Mutational analysis of a nanobody designed against acylphosphatase

The starting design, a 121-residue nanobody, sat on the β-strands and an adjoining loop of its target, acylphosphatase. All structures and all effects on binding were computed rather than measured.

Target sequence: MKKRLEAKVYGRVQVVMFRDFTQRNARKLGLTGFARNETDGTVWVVAEGEEEKLKLLLAKLNRGPMFARVEEVEIEWKEPSGKFRDFAIEYAN

Starting design: QVQLQESGGGLVQPGGSLRLSCAASGFTLSSHAMYWVRQAPEKGLEWVSTILIKTGKTYYADSVKGRFTVSRDNAKNTLYLQMNSLKPEDAAQYYCAKRKFSDRPNAYDYRGQGTQVTVSS

Predicted complex (target, then binder):
Amino acid sequence: MKKRLEAKVYGRVQVVMFRDFTQRNARKLGLTGFARNETDGTVWVVAEGEEEKLKLLLAKLNRGPMFARVEEVEIEWKEPSGKFRDFAIEYAN
Amino acid sequence: QVQLQESGGGLVQPGGSLRLSCAASGFTLSSHAMYWVRQAPEKGLEWVSTILIKTGKTYYADSVKGRFTVSRDNAKNTLYLQMNSLKPEDAAQYYCAKRKFSDRPNAYDYRGQGTQVTVSS
């Protein structure tokens, strides 16, 4: 069933290709949404799609790419908005 | 309902210290990542520090790293910001905050009234 995952990723997660890693994995899983660096040093992820695929993405977020150090991932599950067409990298501004 | 109340601000000389407090009600502080943010006149909110839920690990903006320490007392449901070696640039209204998950990025919708920190010679 389609869901929306909102995740805030804490740790050494900026300047380590985290958003690119997230986008690649989300696209492979057929998920839509975005990833964005936040001014507090975190990565914000919004993803929509099939729940089982979102859980796989969450597992990837908890691991992170090679040079990341993921300390915590805060999550919330929501109803999907249906407004995303792809998985984008967004910029805070 | 969720409420946050900041206190402990005041006037201090450069190089001085202050300890800010943030009393929380309507929710448990230890269940959320908590933030300190500040706002100088005619400027936007600036992120200062974060304390995480599970690990209690702390993060700081580069401008305050080594000078400020965030902590929390879960028994009192209170967040603290110890500010040392204060500079004129640190003068601002200081807020503790909790983020909304359903909000736009960088949103700090759950914050108190703030407490003023003034640094002057």
């Amino acid at each position: 069933m389609k869901k929306r995952l909102e995740a805030k990723v804490y740790g050494r997660v900026q300047v380590v290709m985290f958003r690119d890693f997230t986008q690649r994995n989300a696209r492979k899983l057929g998920l839509t949404g975005f990833a964005r660096n936040e001014t507090d040093g975190t990565v914000w992820v919004v993803a929509e799609g099939e729940e089982e695929k979102l859980k796989l993405l969450l597992a990837k977020l908890n691991r992170g790419p090679m040079f990341a150090r993921v300390e915590e991932v805060e999550i919330e599950w929501k109803e999907p908005s249906g407004k995303f067409r792809d998985f984008a990298i967004e910029y805070a501004n | 309902q969720v409420q946050l109340q900041e206190s402990g601000g005041g006037l201090v000389q450069p190089g001085g210290s202050l300890r800010l407090s943030c009393a929380a009600s309507g929710f448990t502080l230890s269940s959320h990542a908590m933030y300190w943010v500040r706002q100088a006149p005619e400027k936007g909110l600036e992120w200062v520090s974060t304390i995480l839920i599970k690990t209690g690990k702390t993060y700081y903006a580069d401008s305050v790293k080594g000078r400020f320490t965030v902590s929390r007392d879960n028994a009192k449901n209170t967040l603290y910001l110890q500010m040392n070696s204060l500079k004129p640039e640190d003068a601002a209204q200081y807020y503790c905050a909790k983020r909304k998950f359903s909000d736009r990025p960088n949103a700090y919708d759950y914050r108190g009234q703030g407490t003023q920190v003034t640094v002057s010679s």

Residues are numbered sequentially along each chain, not by an antibody scheme. In the binder's CDR1, A33 and Y35 met target Y10, while Y35 and framework W47 rested on target D40. CDR2 lay against target Y10, E71 and E72. In CDR3, R99 formed salt bridges with target E38 and D40, and F101 contacted target E6 and W44. This design served as the current lead until a mutant outranked it.

Next to the current lead, the Y35D/T55R mutant was predicted to bind worse. Binder Y35 had hydrogen-bonded to target Y10, whereas T55 only grazed target E72. No reliable pose emerged, but aspartate would remove the ring and put a negative charge beside target D40.

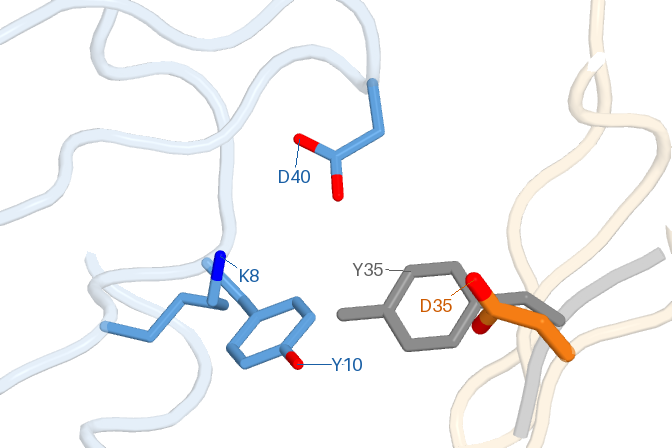
Y35D near target K8, Y10 and D40, with the old side chain in gray, the new in orange and target residues in blue. Here and below, any dashes link polar atoms that lie close in one sampled model; the text follows the consensus of the predictions, so the two can differ.

Once R99V and F101K were introduced, the nanobody became a far weaker binder in the prediction. Its placement was uncertain, but valine could not keep the salt bridges to target E38 and D40, and lysine removed the ring lying against target W44.

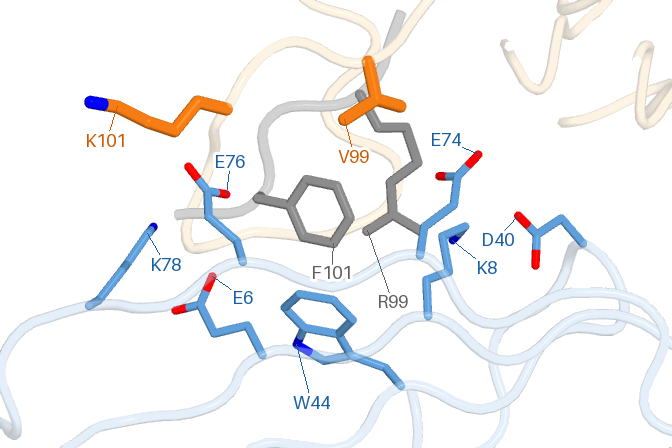
R99V and F101K with target E6, K8, D40 and W44.

The CDR2 mutation T50A with the CDR3 mutation R99Y was predicted to weaken binding. Binder T50 had only brushed target Y10 and D40, so the loss of arginine's charge pairing may have mattered more, although no dependable pose supported this.

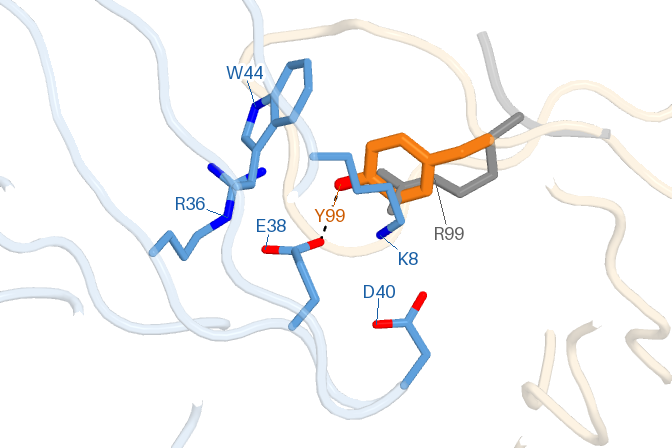
R99Y with target K8, E38, D40 and W44.

Against the current lead, A33M/Y108F was expected to bind less well. Binder A33 had sat against target Y10, its backbone hydrogen-bonded to target E74, while Y108 scarcely reached target D40. The new contacts could not be established, leaving the decline unexplained.

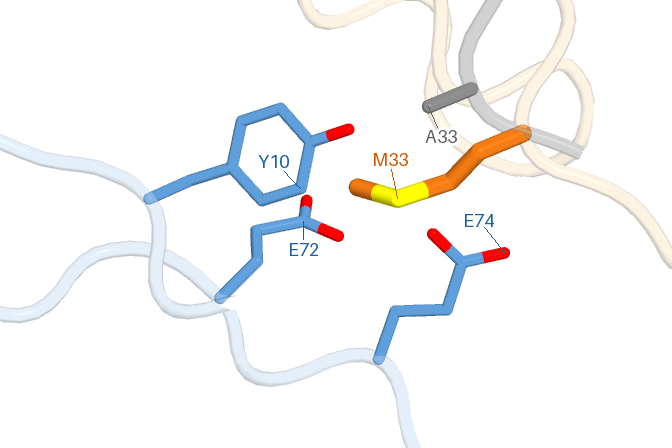
A33M with target Y10, E72 and E74.

With T55N and F101R in place, modelled binding became weaker. Binder T55 had been peripheral, but F101 had supplied an aromatic surface against target W44. The pose was unresolved, and a charged replacement may have suited that patch poorly.

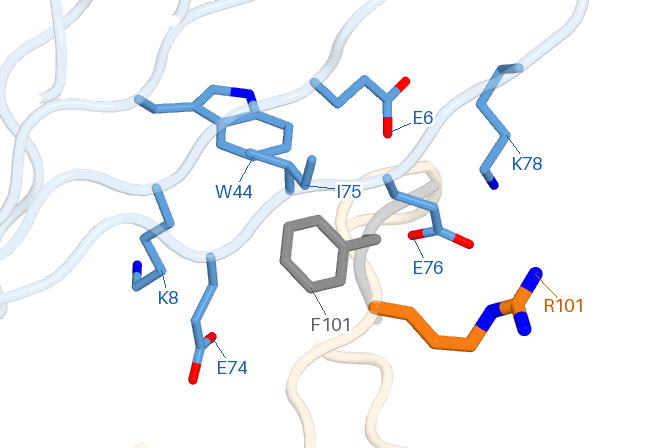
F101R with target E6, W44 and E76.

The CDR3 mutations R99Q and P105Y were predicted to weaken binding greatly. Glutamine lacked the charge that had paired with target E38 and D40, and tyrosine replaced a rigid proline resting on target R36. Either could have unsettled the loop, but no trustworthy pose was obtained.

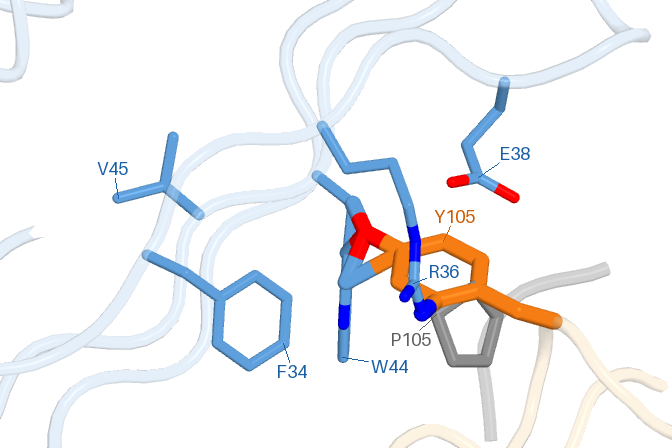
P105Y with target F34, R36, E38 and W44.

Compared with the current lead, K57D/P105Y was computed to bind worse. Binder K57 had formed a salt bridge with target E71, despite lying near the positive target R69. Aspartate might repel E71, but with the proline also replaced and the geometry uncertain, its share was unclear.

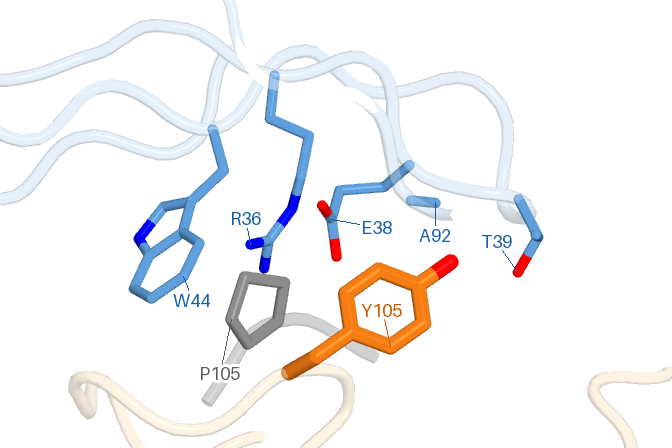
P105Y with target R36, E38, T39 and W44.

After Y35R and K54S were introduced, predicted affinity fell. The pair removed the binder's ring against target Y10 and D40 and shortened the side chain lying along target E72. Lost packing was a plausible cause, though the mutant could not be placed reliably.

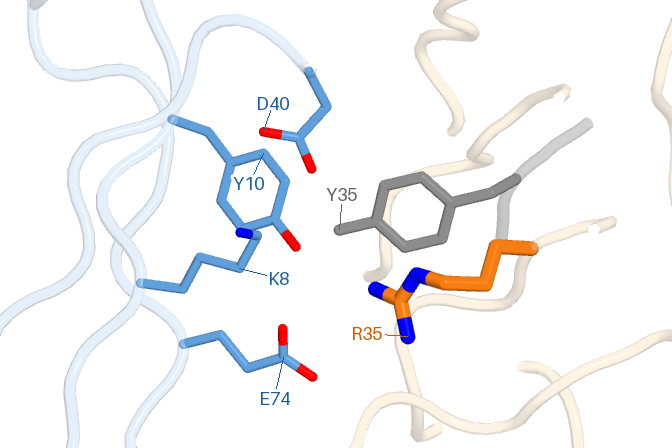
Y35R with target K8, Y10 and D40.

The CDR1 mutation A33W with the CDR2 mutation K54R was predicted to strengthen binding. Position 33 lost its backbone hydrogen bond to target E74, but tryptophan spread across target Y10, E72 and E74. R54 formed a salt bridge with target E72, which lysine had merely leaned on, and binder F101 gained contact with target F34. Broader packing and charge pairing may both have helped. This mutant became the current lead.

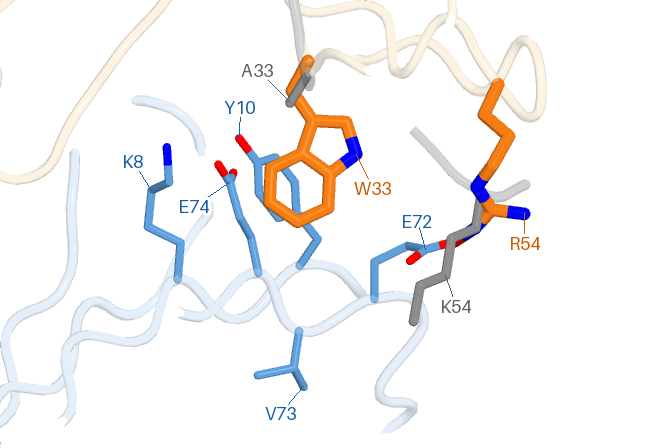
A33W and K54R with target Y10, E72 and E74.

Next to this new lead, Y35N/F101Y was predicted to bind far worse. No convincing pose was found. Asparagine may have been too short to reach target Y10 and D40 as Y35 had, and the added hydroxyl at 101 may have fitted poorly among target F34, W44 and V46.

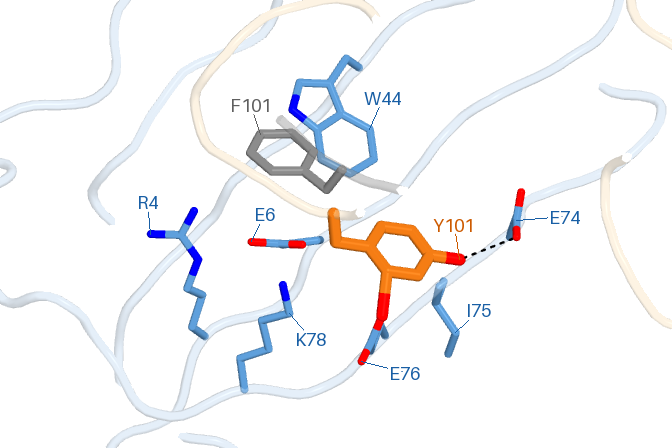
F101Y with target E6, W44 and E76.

Once I53S and R99I were introduced, the nanobody became a far tighter binder in the prediction. Binder I53 had made no steady contact, whereas serine hydrogen-bonded to target E72 through both backbone and side chain. Position 99 gave up its salt bridges to target E38 and D40, its contact with W44 and its backbone hydrogen bond to K8, and isoleucine instead lay against K8, where it would avoid a like-charge encounter.

The pose also shifted. Binder W33 gained a hydrogen bond to target E72, and T50 replaced Y35 as the hydrogen-bond partner of target Y10. Binder Y59 lost its bond to target E71, and F101 left target F34. The gain may therefore have reflected a better overall seating, and neither mutation could be credited alone. Both were carried forward in the current lead.

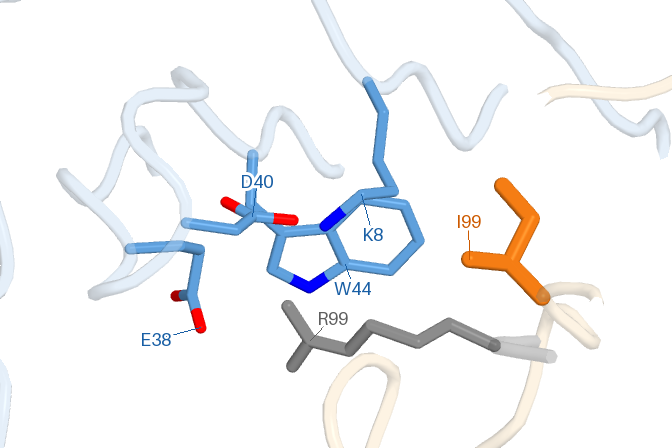
R99I with target K8, E38, D40 and W44.

R54Y in CDR2 with I99Q in CDR3 was computed to weaken binding sharply. Binder R54 had lain against target E72 and bonded to it through the backbone. The new arrangement was uncertain, but the pair removed both a positive charge near that acid and a nonpolar contact with target K8.

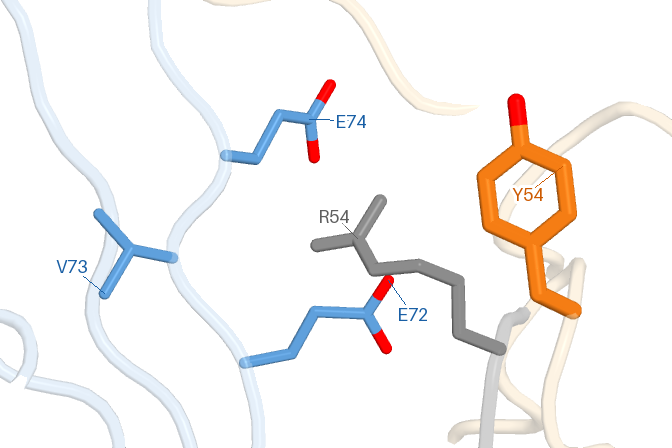
R54Y with target E72, V73 and E74.

Relative to the current lead, S53G/I99V was expected to bind much worse. Glycine lost serine's hydrogen bonds and hardly touched target E72, while valine, one carbon smaller than isoleucine, no longer held contact with target K8. A new salt bridge between binder D103 and target K83 apparently did not compensate.

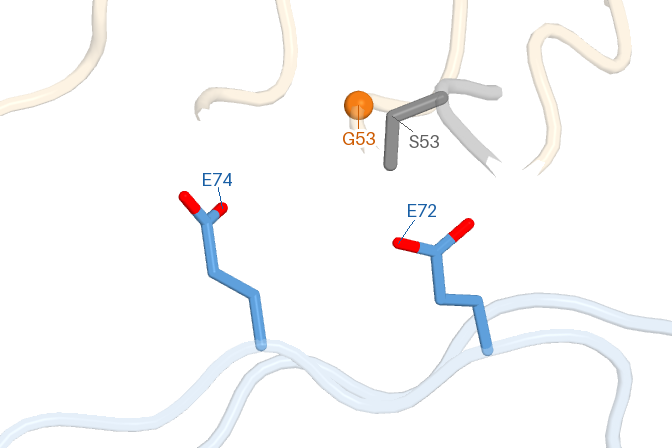
S53G with target E72 and E74.

With Y35K and F101Y introduced, modelled binding became far weaker. Binder Y35 had hydrogen-bonded to target D40, and F101 had nestled against target E6 to K8 and E74 to E76. Although lysine could in principle pair with D40, no settled pose emerged, and either mutation may have disturbed a close aromatic fit.

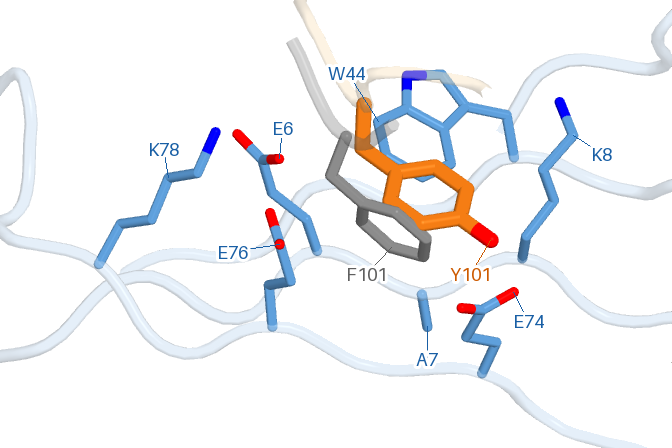
F101Y with target E6, A7, K8, E74 and E76.

The CDR2 mutations T55V and Y59R were predicted to weaken binding severely. In the current lead, binder T55 hydrogen-bonded to target E72 and Y59 rested on target Y10. Losing the threonine hydroxyl and the tyrosine ring could explain the result, though the mutant's contacts were undetermined.

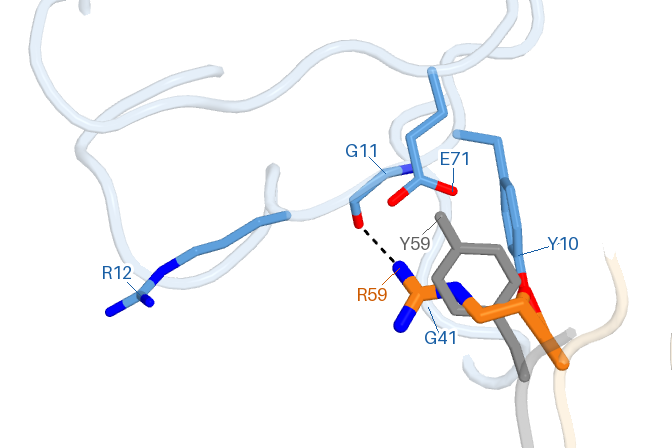
Y59R with target Y10, R12 and E71.

Beside the current lead, S53I/N106L was computed to bind far worse. Binder N106 had only skimmed target E38, T39 and D40, whereas restoring isoleucine at 53 removed a hydroxyl bonded to target E72. The latter seemed the likelier cause, but no reliable pose was available to check it.

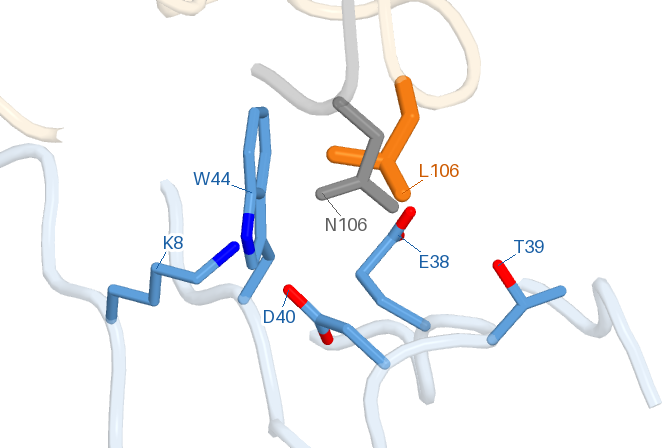
N106L with target E38, T39 and D40.

The best design overall carried A33W, I53S, K54R and R99I. It was predicted to bind far better than the starting design, and its interface was modelled with moderate confidence.

Final design: QVQLQESGGGLVQPGGSLRLSCAASGFTLSSHWMYWVRQAPEKGLEWVSTILSRTGKTYYADSVKGRFTVSRDNAKNTLYLQMNSLKPEDAAQYYCAKIKFSDRPNAYDYRGQGTQVTVSS

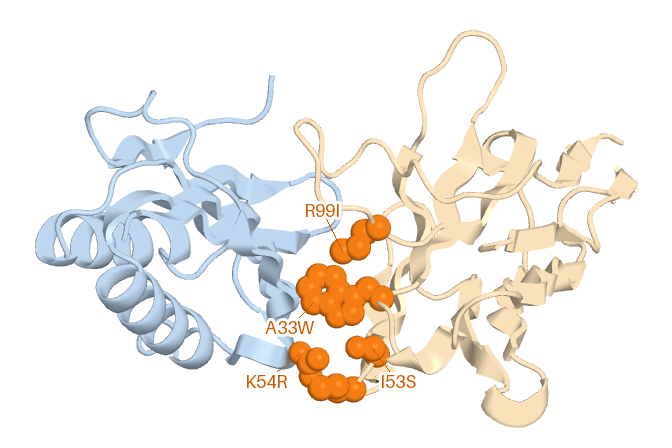
The final complex, with the target in pale blue, the binder in pale orange and the side chains that differ from the start as orange spheres.

For this target, the predictions favored a binder that surrounded target E72 with hydrogen-bond donors and covered target Y10 with aromatic and nonpolar surface. In the binder, that meant tryptophan at 33, small hydroxyl residues at 53 and 55 and arginine at 54, with T50, L52 and Y59 completing the cover of target Y10. They also favored tyrosine at 35 against target D40, isoleucine at 99 against target K8, phenylalanine at 101 across the strands and lysine at 57 beside target E71. Because mutations came in pairs, each single-position preference remained an inference. The changes to avoid, on these predictions, were replacing binder Y35 or F101, even with tyrosine in the latter case, removing the hydroxyl at 53 or 55, and making I99 smaller or polar.